User: The target is holo-[acyl-carrier-protein] synthase from Clostridium botulinum.

Target sequence: MIKGIGTDIVEIERIKKAIESNPNFINRFFTEKEIEYFKLRKFNANTISGNFAAKEAVSKALGSGFRGFGLMDIEVLRDELGKPIVNLSDKLYKMFNLDNYNIFISISHSNTDAIAYAIIEVI

Starting antibody Fv, numbered sequentially along each chain: VH: QVQLVQSGAEVKKPGSSVKVSCKASGYTFTDRDIHWVRQAPGQGLEWIGVIDPEDGETAYNQKFKGRATITADKSTSTAYMELSSLRSEDTAVYYCARDFLTFENPNVLLAVWGQGTLVTVSS VL: QIQLTQSPSSLSASVGDRVTITCSASSSILRSYWYQQKPGKAPKAWIYKTSNLASGVPSRFSGSGSGTDYTLTISSLQPEDFATYYCQQDLNLPDTFGGGTKVEIK

Computed backbone of the complex, before any changes:
């Protein structure tokens, strides 16, 4: 049973400008493992924007947006096949009672925008 | 034995171009990124850019964007760095170096270095 | 881009001395990397991810730090340790290096 759906679209140029204007943007909003993935992708703005949009989409699928937690509580990585995967902080599992839930995301981008889609289902 | 072997020293006139080669051996060339770093006489290290030999994805230090071109030839296991519109301040030793960032081993380190290629720019 | 400032730029020390080299970042970084370079040679990987020694590096070397401040320490300086040491960050592109610290025999 689907418990929540979230989507987000992010203008890639806004992410570029945020990185340029705030040298702490990356390490404030992304986990060390996410930054390692970004380095593998040479800090490609599409990749960073996609991860940002995915965190926003997950927060919307939870039904709250970022209330009581932040972007660091949602970690977006890739498996060996390049499929996006989500790891959540223990705080989020407790706050939203997520032990019986699966979370799925999909990420796509154009030259100008990144979009992410999140679905939360009951196990 | 993992090795990066670079082309020989070059003397160039201002306004010309230089193309330095970096031949890799002892590992699967497409498995690791190749970085280019230069060192002017008596100076520190300056990062130029990086290439993923698998798909040709590159990133450049903005200081060199428009003048530096990094390429890779899978069939010969050789990376290239071309620097155009040479100036006297481009006189330096140019190094290629292999990083060690993978999904399974996220150590980002310039672990193997070429011997360096002296490029002298003089009239 | 993130600037790395190494201190001191050079030092003279005797065999057996404890040596500490600092690297200060212009903004917070997650980890540091260190390279050793001897004259006429390419740099060698020395310390990665702040505190891990590269293969073949003697245990008298250590690294530490967080945020903006990182160090490389040699507990008992040996003759083969006289070199220039560079720190590096990899949080943002371009990758940047410190200006180097030259360690010389007194």

Model: Every structure and effect here comes from computational prediction, with nothing measured in a lab.

User: What does heavy-chain p.Glu57Asp + p.Ala59Trp do in the first round?

Model: These changes shorten an acid and add a bulky ring in CDR-H2. The starting antibody cannot be placed reliably on the target, so its contacts are unknown. The predicted effect is negative. Placement stays uncertain, and neither change can be blamed alone.

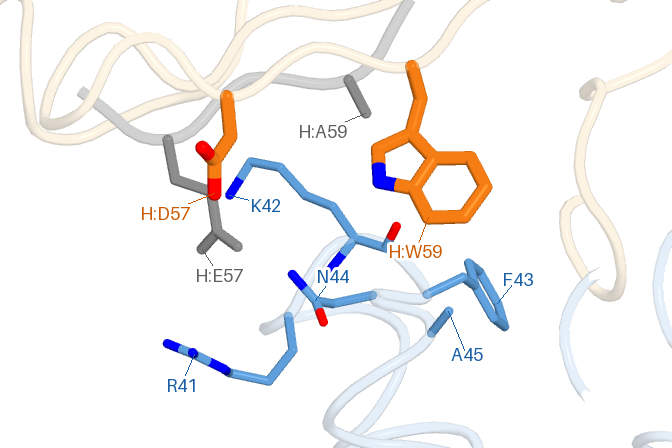
Heavy-chain p.Glu57Asp + p.Ala59Trp, with old side chains gray, new ones orange, and target Arg41, Lys42, Phe43 and Asn44 blue. In every panel, a dashed line is a polar contact in that particular model; the text goes by what most predictions agree on, which may be fewer bonds.

User: And heavy-chain p.Asp52Tyr?

Model: A CDR-H2 acid with unknown partners becomes aromatic. Predicted affinity is lower than the incumbent's, with no dependable structure to explain why.

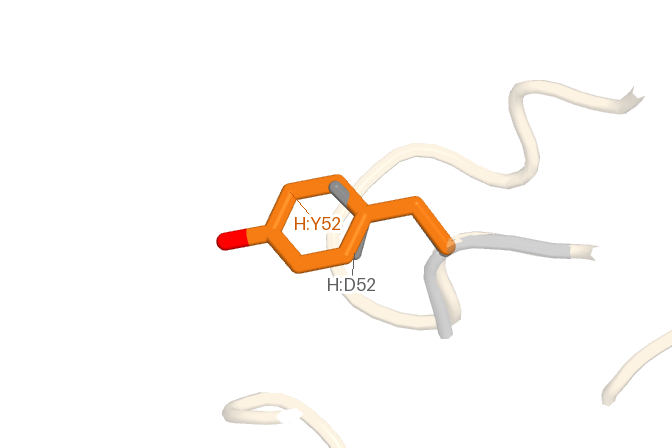
Heavy-chain p.Asp52Tyr, with the old binder overlaid on the new pose and no target residue near enough to draw.

User: What about light-chain p.Leu30Tyr?

Model: This CDR-L1 leucine, its contacts unresolved, gives way to a larger, more polar ring. The change has a negative predicted effect, and the binding mode remains unclear.

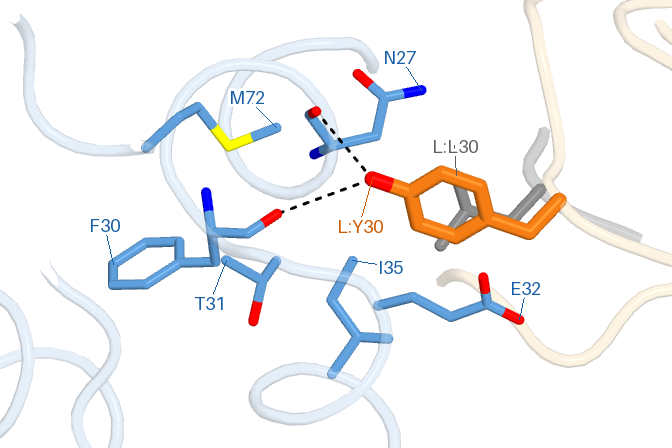
Light-chain p.Leu30Tyr, with target Asn27, Glu32 and Ile35.

User: How does heavy-chain p.Glu57Val fare?

Model: Valine removes the charge and reach of the CDR-H2 glutamate, whose partners are undetermined. Predicted affinity is lower. No trustworthy contacts emerge, though the position may prefer a long acid.

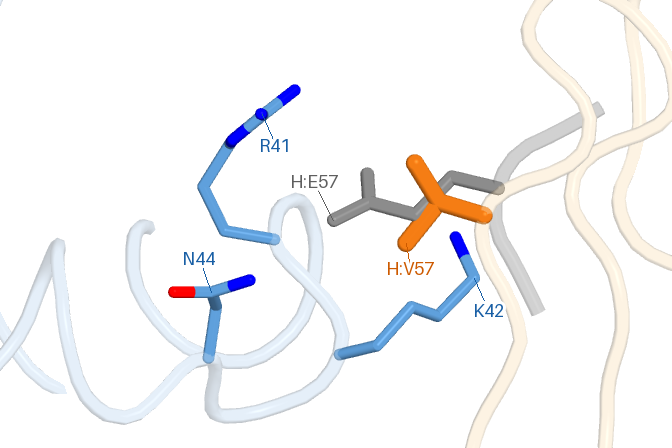
Heavy-chain p.Glu57Val, with target Arg41, Lys42 and Asn44.

User: What follows from heavy-chain p.Leu101Tyr?

Model: An aromatic ring replaces a CDR-H3 leucine with no assignable contacts. The predicted effect is negative, and the pose is too uncertain to supply a reason.

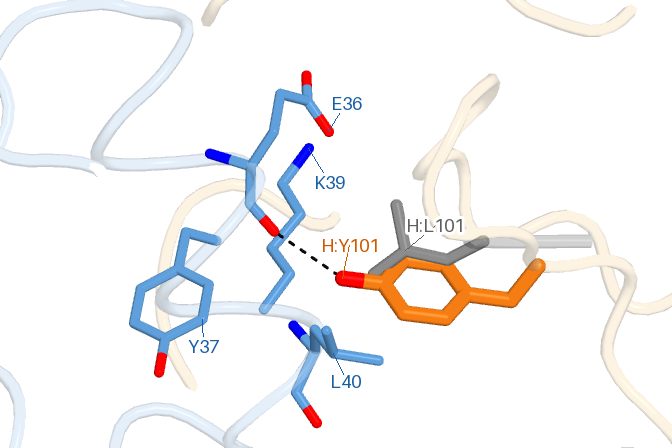
Heavy-chain p.Leu101Tyr, with target Glu36, Tyr37, Lys39 and Leu40.

User: And light-chain p.Arg31Tyr?

Model: CDR-L1 loses a positive charge whose partners are unknown. Predicted affinity comes out lower, again without an interpretable interface.

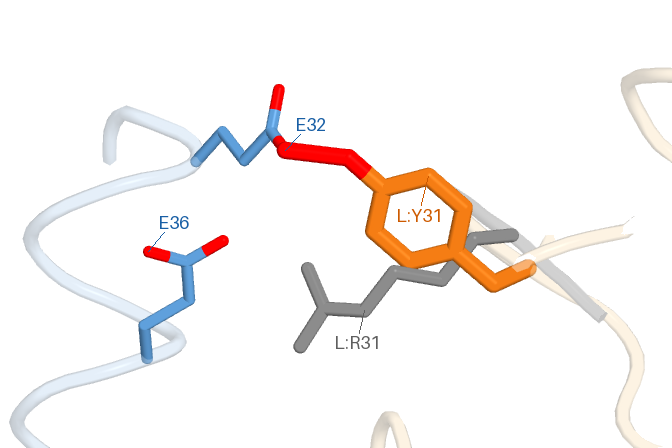
Light-chain p.Arg31Tyr, with target Glu32 and Glu36.

User: What does light-chain p.Leu91Ser do?

Model: It trades a CDR-L3 leucine, also without defined contacts, for a small polar residue. The predicted effect is negative, so the start remains the incumbent. Lost hydrophobic surface could matter, but no reliable pose confirms that.

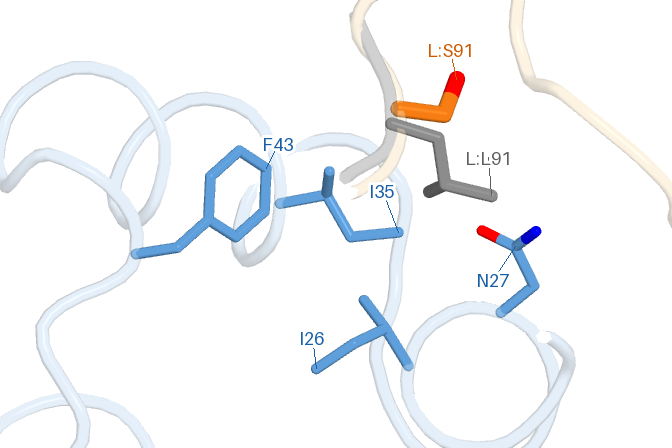
Light-chain p.Leu91Ser, with target Ile26, Asn27, Ile35 and Phe43.

User: How about heavy-chain p.Phe103Glu?

Model: An acid replaces a CDR-H3 phenylalanine whose surroundings are uncertain. Predicted affinity is higher, and this variant becomes the incumbent. The antibody now has a credible pose, but the glutamate makes no consistent target contact, so direct interactions do not explain the gain.

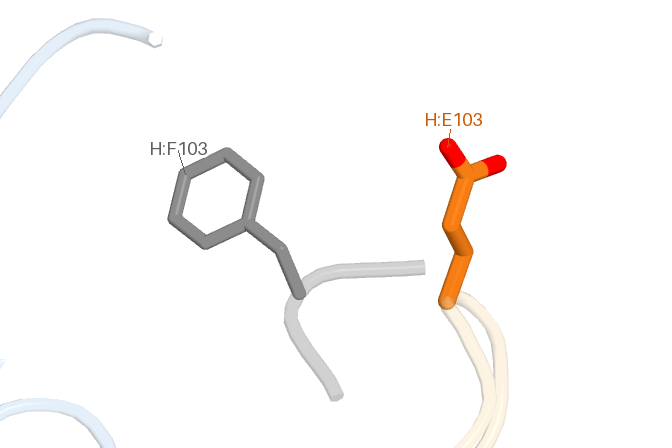
Heavy-chain p.Phe103Glu, with the old binder overlaid on the new pose and no target residue within drawing range.

User: What happens with light-chain p.Leu30Lys on that background?

Model: The leucine rests against target Glu32 and Ile35 on a helix. Predicted affinity is far lower. The pose becomes unreliable, perhaps because lysine replaces that packing poorly and adds charge beside light-chain Arg31. A nearby target acid does not guarantee that a base fits.

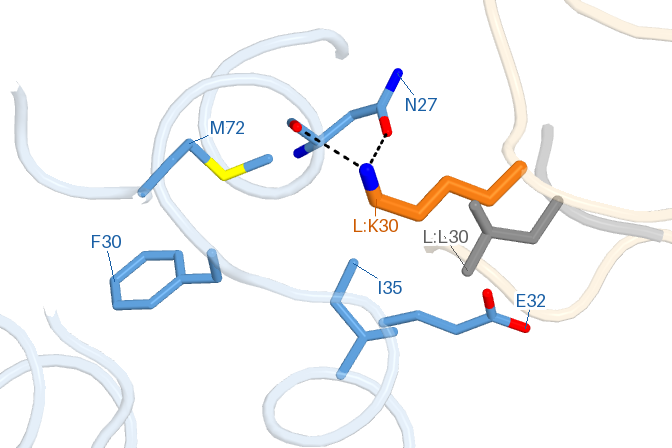
Light-chain p.Leu30Lys, with target Asn27, Glu32 and Ile35.

User: And light-chain p.Asp95Tyr?

Model: This CDR-L3 aspartate has no persistent contact with the target. The predicted effect is strongly positive, and the change joins the incumbent. Tyrosine lies against Phe43 in a target loop, while light-chain Leu93 loses its contact with target Lys42. An aromatic ring probably covers the hydrophobic phenylalanine better than a short acid can.

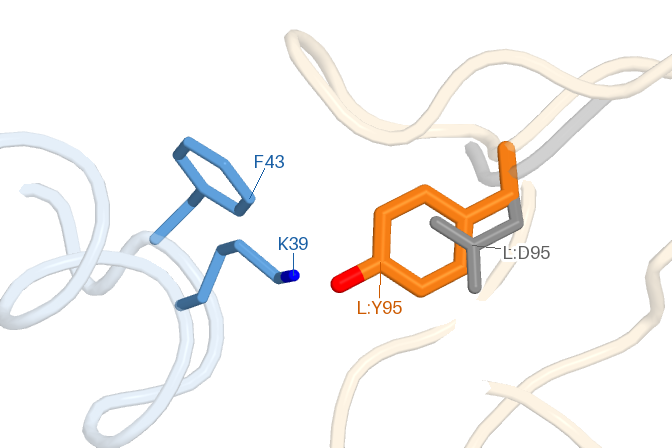
Light-chain p.Asp95Tyr, with target Lys39 and Phe43.

User: What comes of heavy-chain p.Val50Lys?

Model: The CDR-H2 valine sits against target Lys42. Predicted affinity is much lower, so the incumbent stands. The variant has no dependable pose, plausibly because the new lysine crowds and repels the target's.

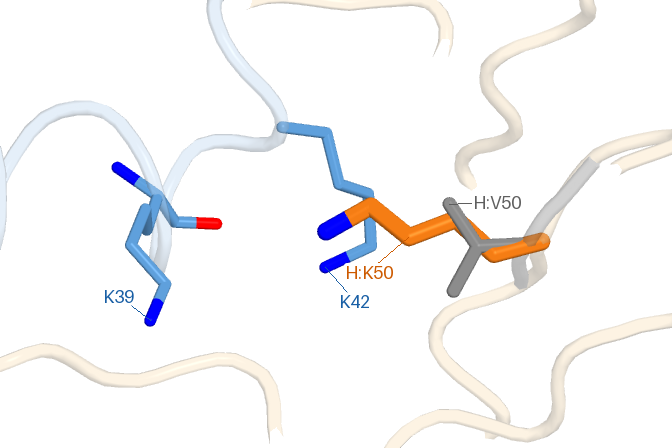
Heavy-chain p.Val50Lys, overlaid on the earlier design's pose, with target Lys39 and Lys42.

User: How does the round with light-chain p.Leu30His + p.Arg31His go?

Model: The leucine touches target Glu32 and Ile35. The arginine forms salt bridges with target Glu32 and Glu36, but lies near the like-charged target Lys39. Together the changes have a positive predicted effect, and both enter the incumbent.

Light-chain His30 hydrogen-bonds to target Asn27 and rests on Glu32, which light-chain His31 only grazes. Elsewhere, heavy-chain Asp52 gains a salt bridge with target Lys42, while heavy-chain Glu103 and Val108 meet target Leu40 and Lys39, respectively. The new contacts and reduced repulsion may outweigh the lost salt bridges, but neither histidine can be credited alone.

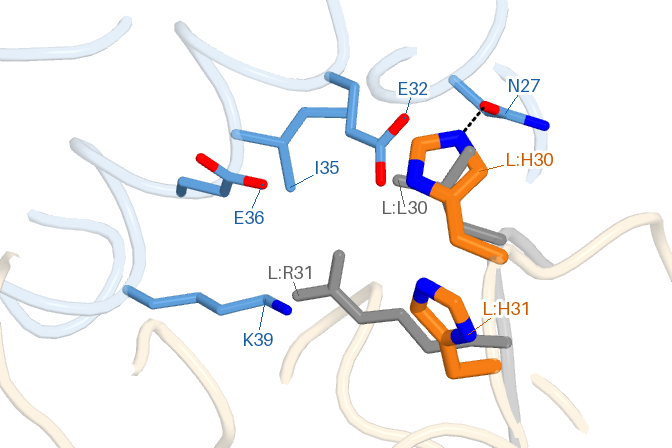
Light-chain p.Leu30His + p.Arg31His, with target Asn27, Glu32, Ile35, Glu36 and Lys39.

User: What about light-chain p.Asp90Leu?

Model: This CDR-L3 aspartate lies against target Lys39 and forms a salt bridge with it. The predicted effect is strongly negative. The antibody can no longer be placed with confidence, likely because leucine cannot pair with the lysine's charge.

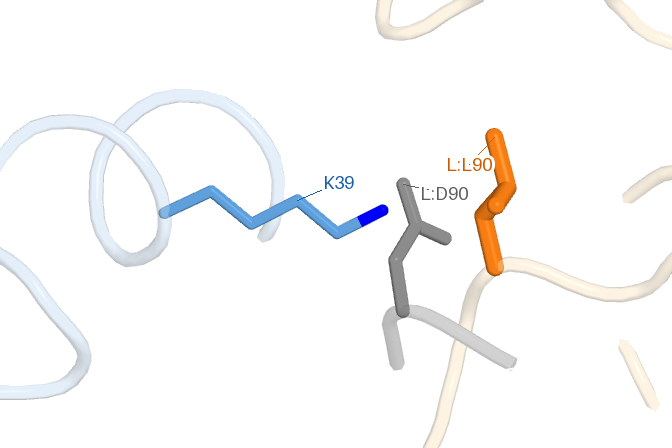
Light-chain p.Asp90Leu, with target Lys39.

User: And light-chain p.Asn92Leu?

Model: The CDR-L3 asparagine hydrogen-bonds to the backbone of target Pro23 and touches target Ile26. Relative to the incumbent, predicted affinity is lower. Leucine simply leans on Pro23, and its inability to make that hydrogen bond probably contributes.

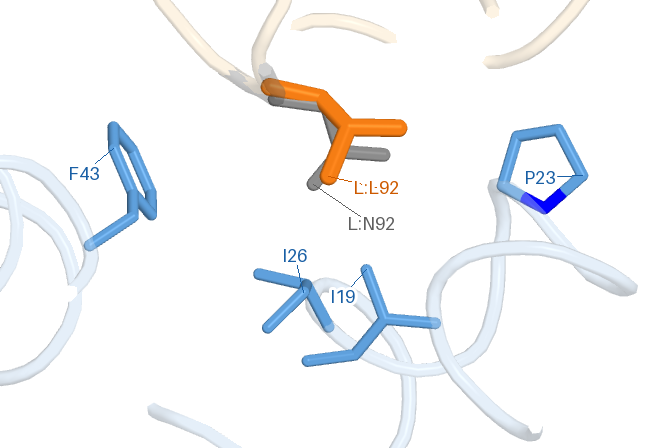
Light-chain p.Asn92Leu, with target Ile19, Pro23, Ile26 and Phe43.

User: What does light-chain p.Leu93Trp do?

Model: This CDR-L3 leucine contacts target Phe43. The predicted effect is negative, leaving the incumbent in place. Tryptophan touches the same residue, so it may add awkward bulk without reaching a new partner.

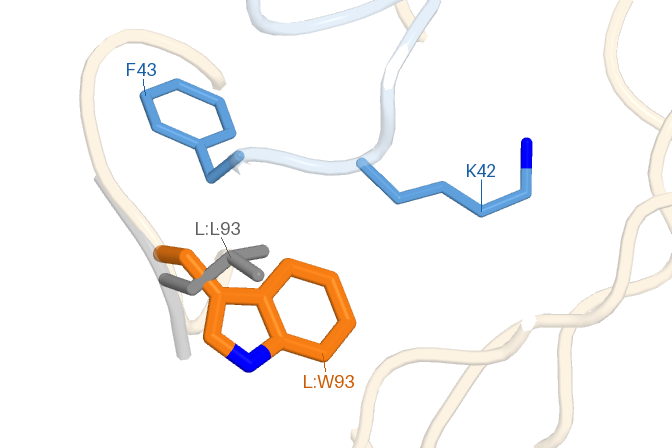
Light-chain p.Leu93Trp, with target Lys42 and Phe43.

User: Which design ranks highest overall?

Model: It carries heavy-chain p.Phe103Glu and light-chain p.Leu30His + p.Arg31His + p.Asp95Tyr. Its predicted affinity is far higher than the start's, and its interface is modelled with confidence.

Its sequence: VH: QVQLVQSGAEVKKPGSSVKVSCKASGYTFTDRDIHWVRQAPGQGLEWIGVIDPEDGETAYNQKFKGRATITADKSTSTAYMELSSLRSEDTAVYYCARDFLTEENPNVLLAVWGQGTLVTVSS VL: QIQLTQSPSSLSASVGDRVTITCSASSSIHHSYWYQQKPGKAPKAWIYKTSNLASGVPSRFSGSGSGTDYTLTISSLQPEDFATYYCQQDLNLPYTFGGGTKVEIK

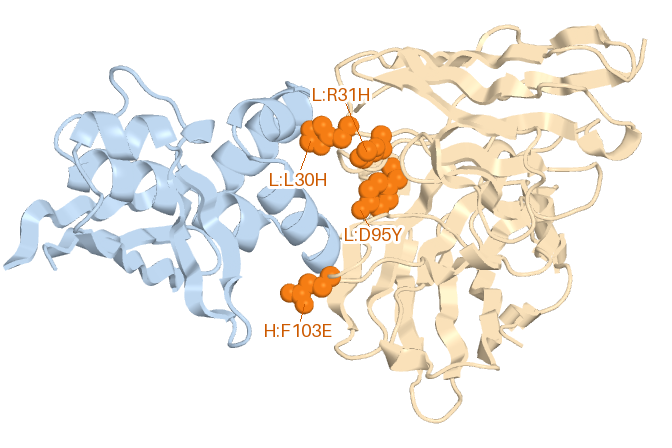
The whole final complex, with the target pale blue, the binder pale orange and side chains that differ from the start as orange spheres.

User: What does this target want from a binder?

Model: The predictions favor acids facing its basic residues. Light-chain Asp90 pairs with target Lys39, and heavy-chain Asp33 and Asp52 with target Lys42. Heavy-chain Glu57 pairs with target Arg41 and hydrogen-bonds to Asn44.

They also favor nonpolar packing around those charges: light-chain Tyr95 and Leu93 on target Phe43, light-chain Leu91 on target Asn27 and Ile35, heavy-chain Val50 on target Lys42, and heavy-chain Leu101 on target Lys39 and Leu40. Hydrogen-bonding side chains appear to suit the target's Pro23 backbone and Asn27, met by light-chain Asn92 and His30, the latter assessed only alongside His31. Glutamate is preferred over phenylalanine at heavy-chain 103, for unclear reasons.

The predictions most strongly disfavor lysine at heavy-chain 50 or light-chain 30, and leucine in place of the acid at light-chain 90. Aromatic bulk is favored only selectively: tyrosine helps at light-chain 95, but large rings rank below leucine at light-chain 93 and heavy-chain 101.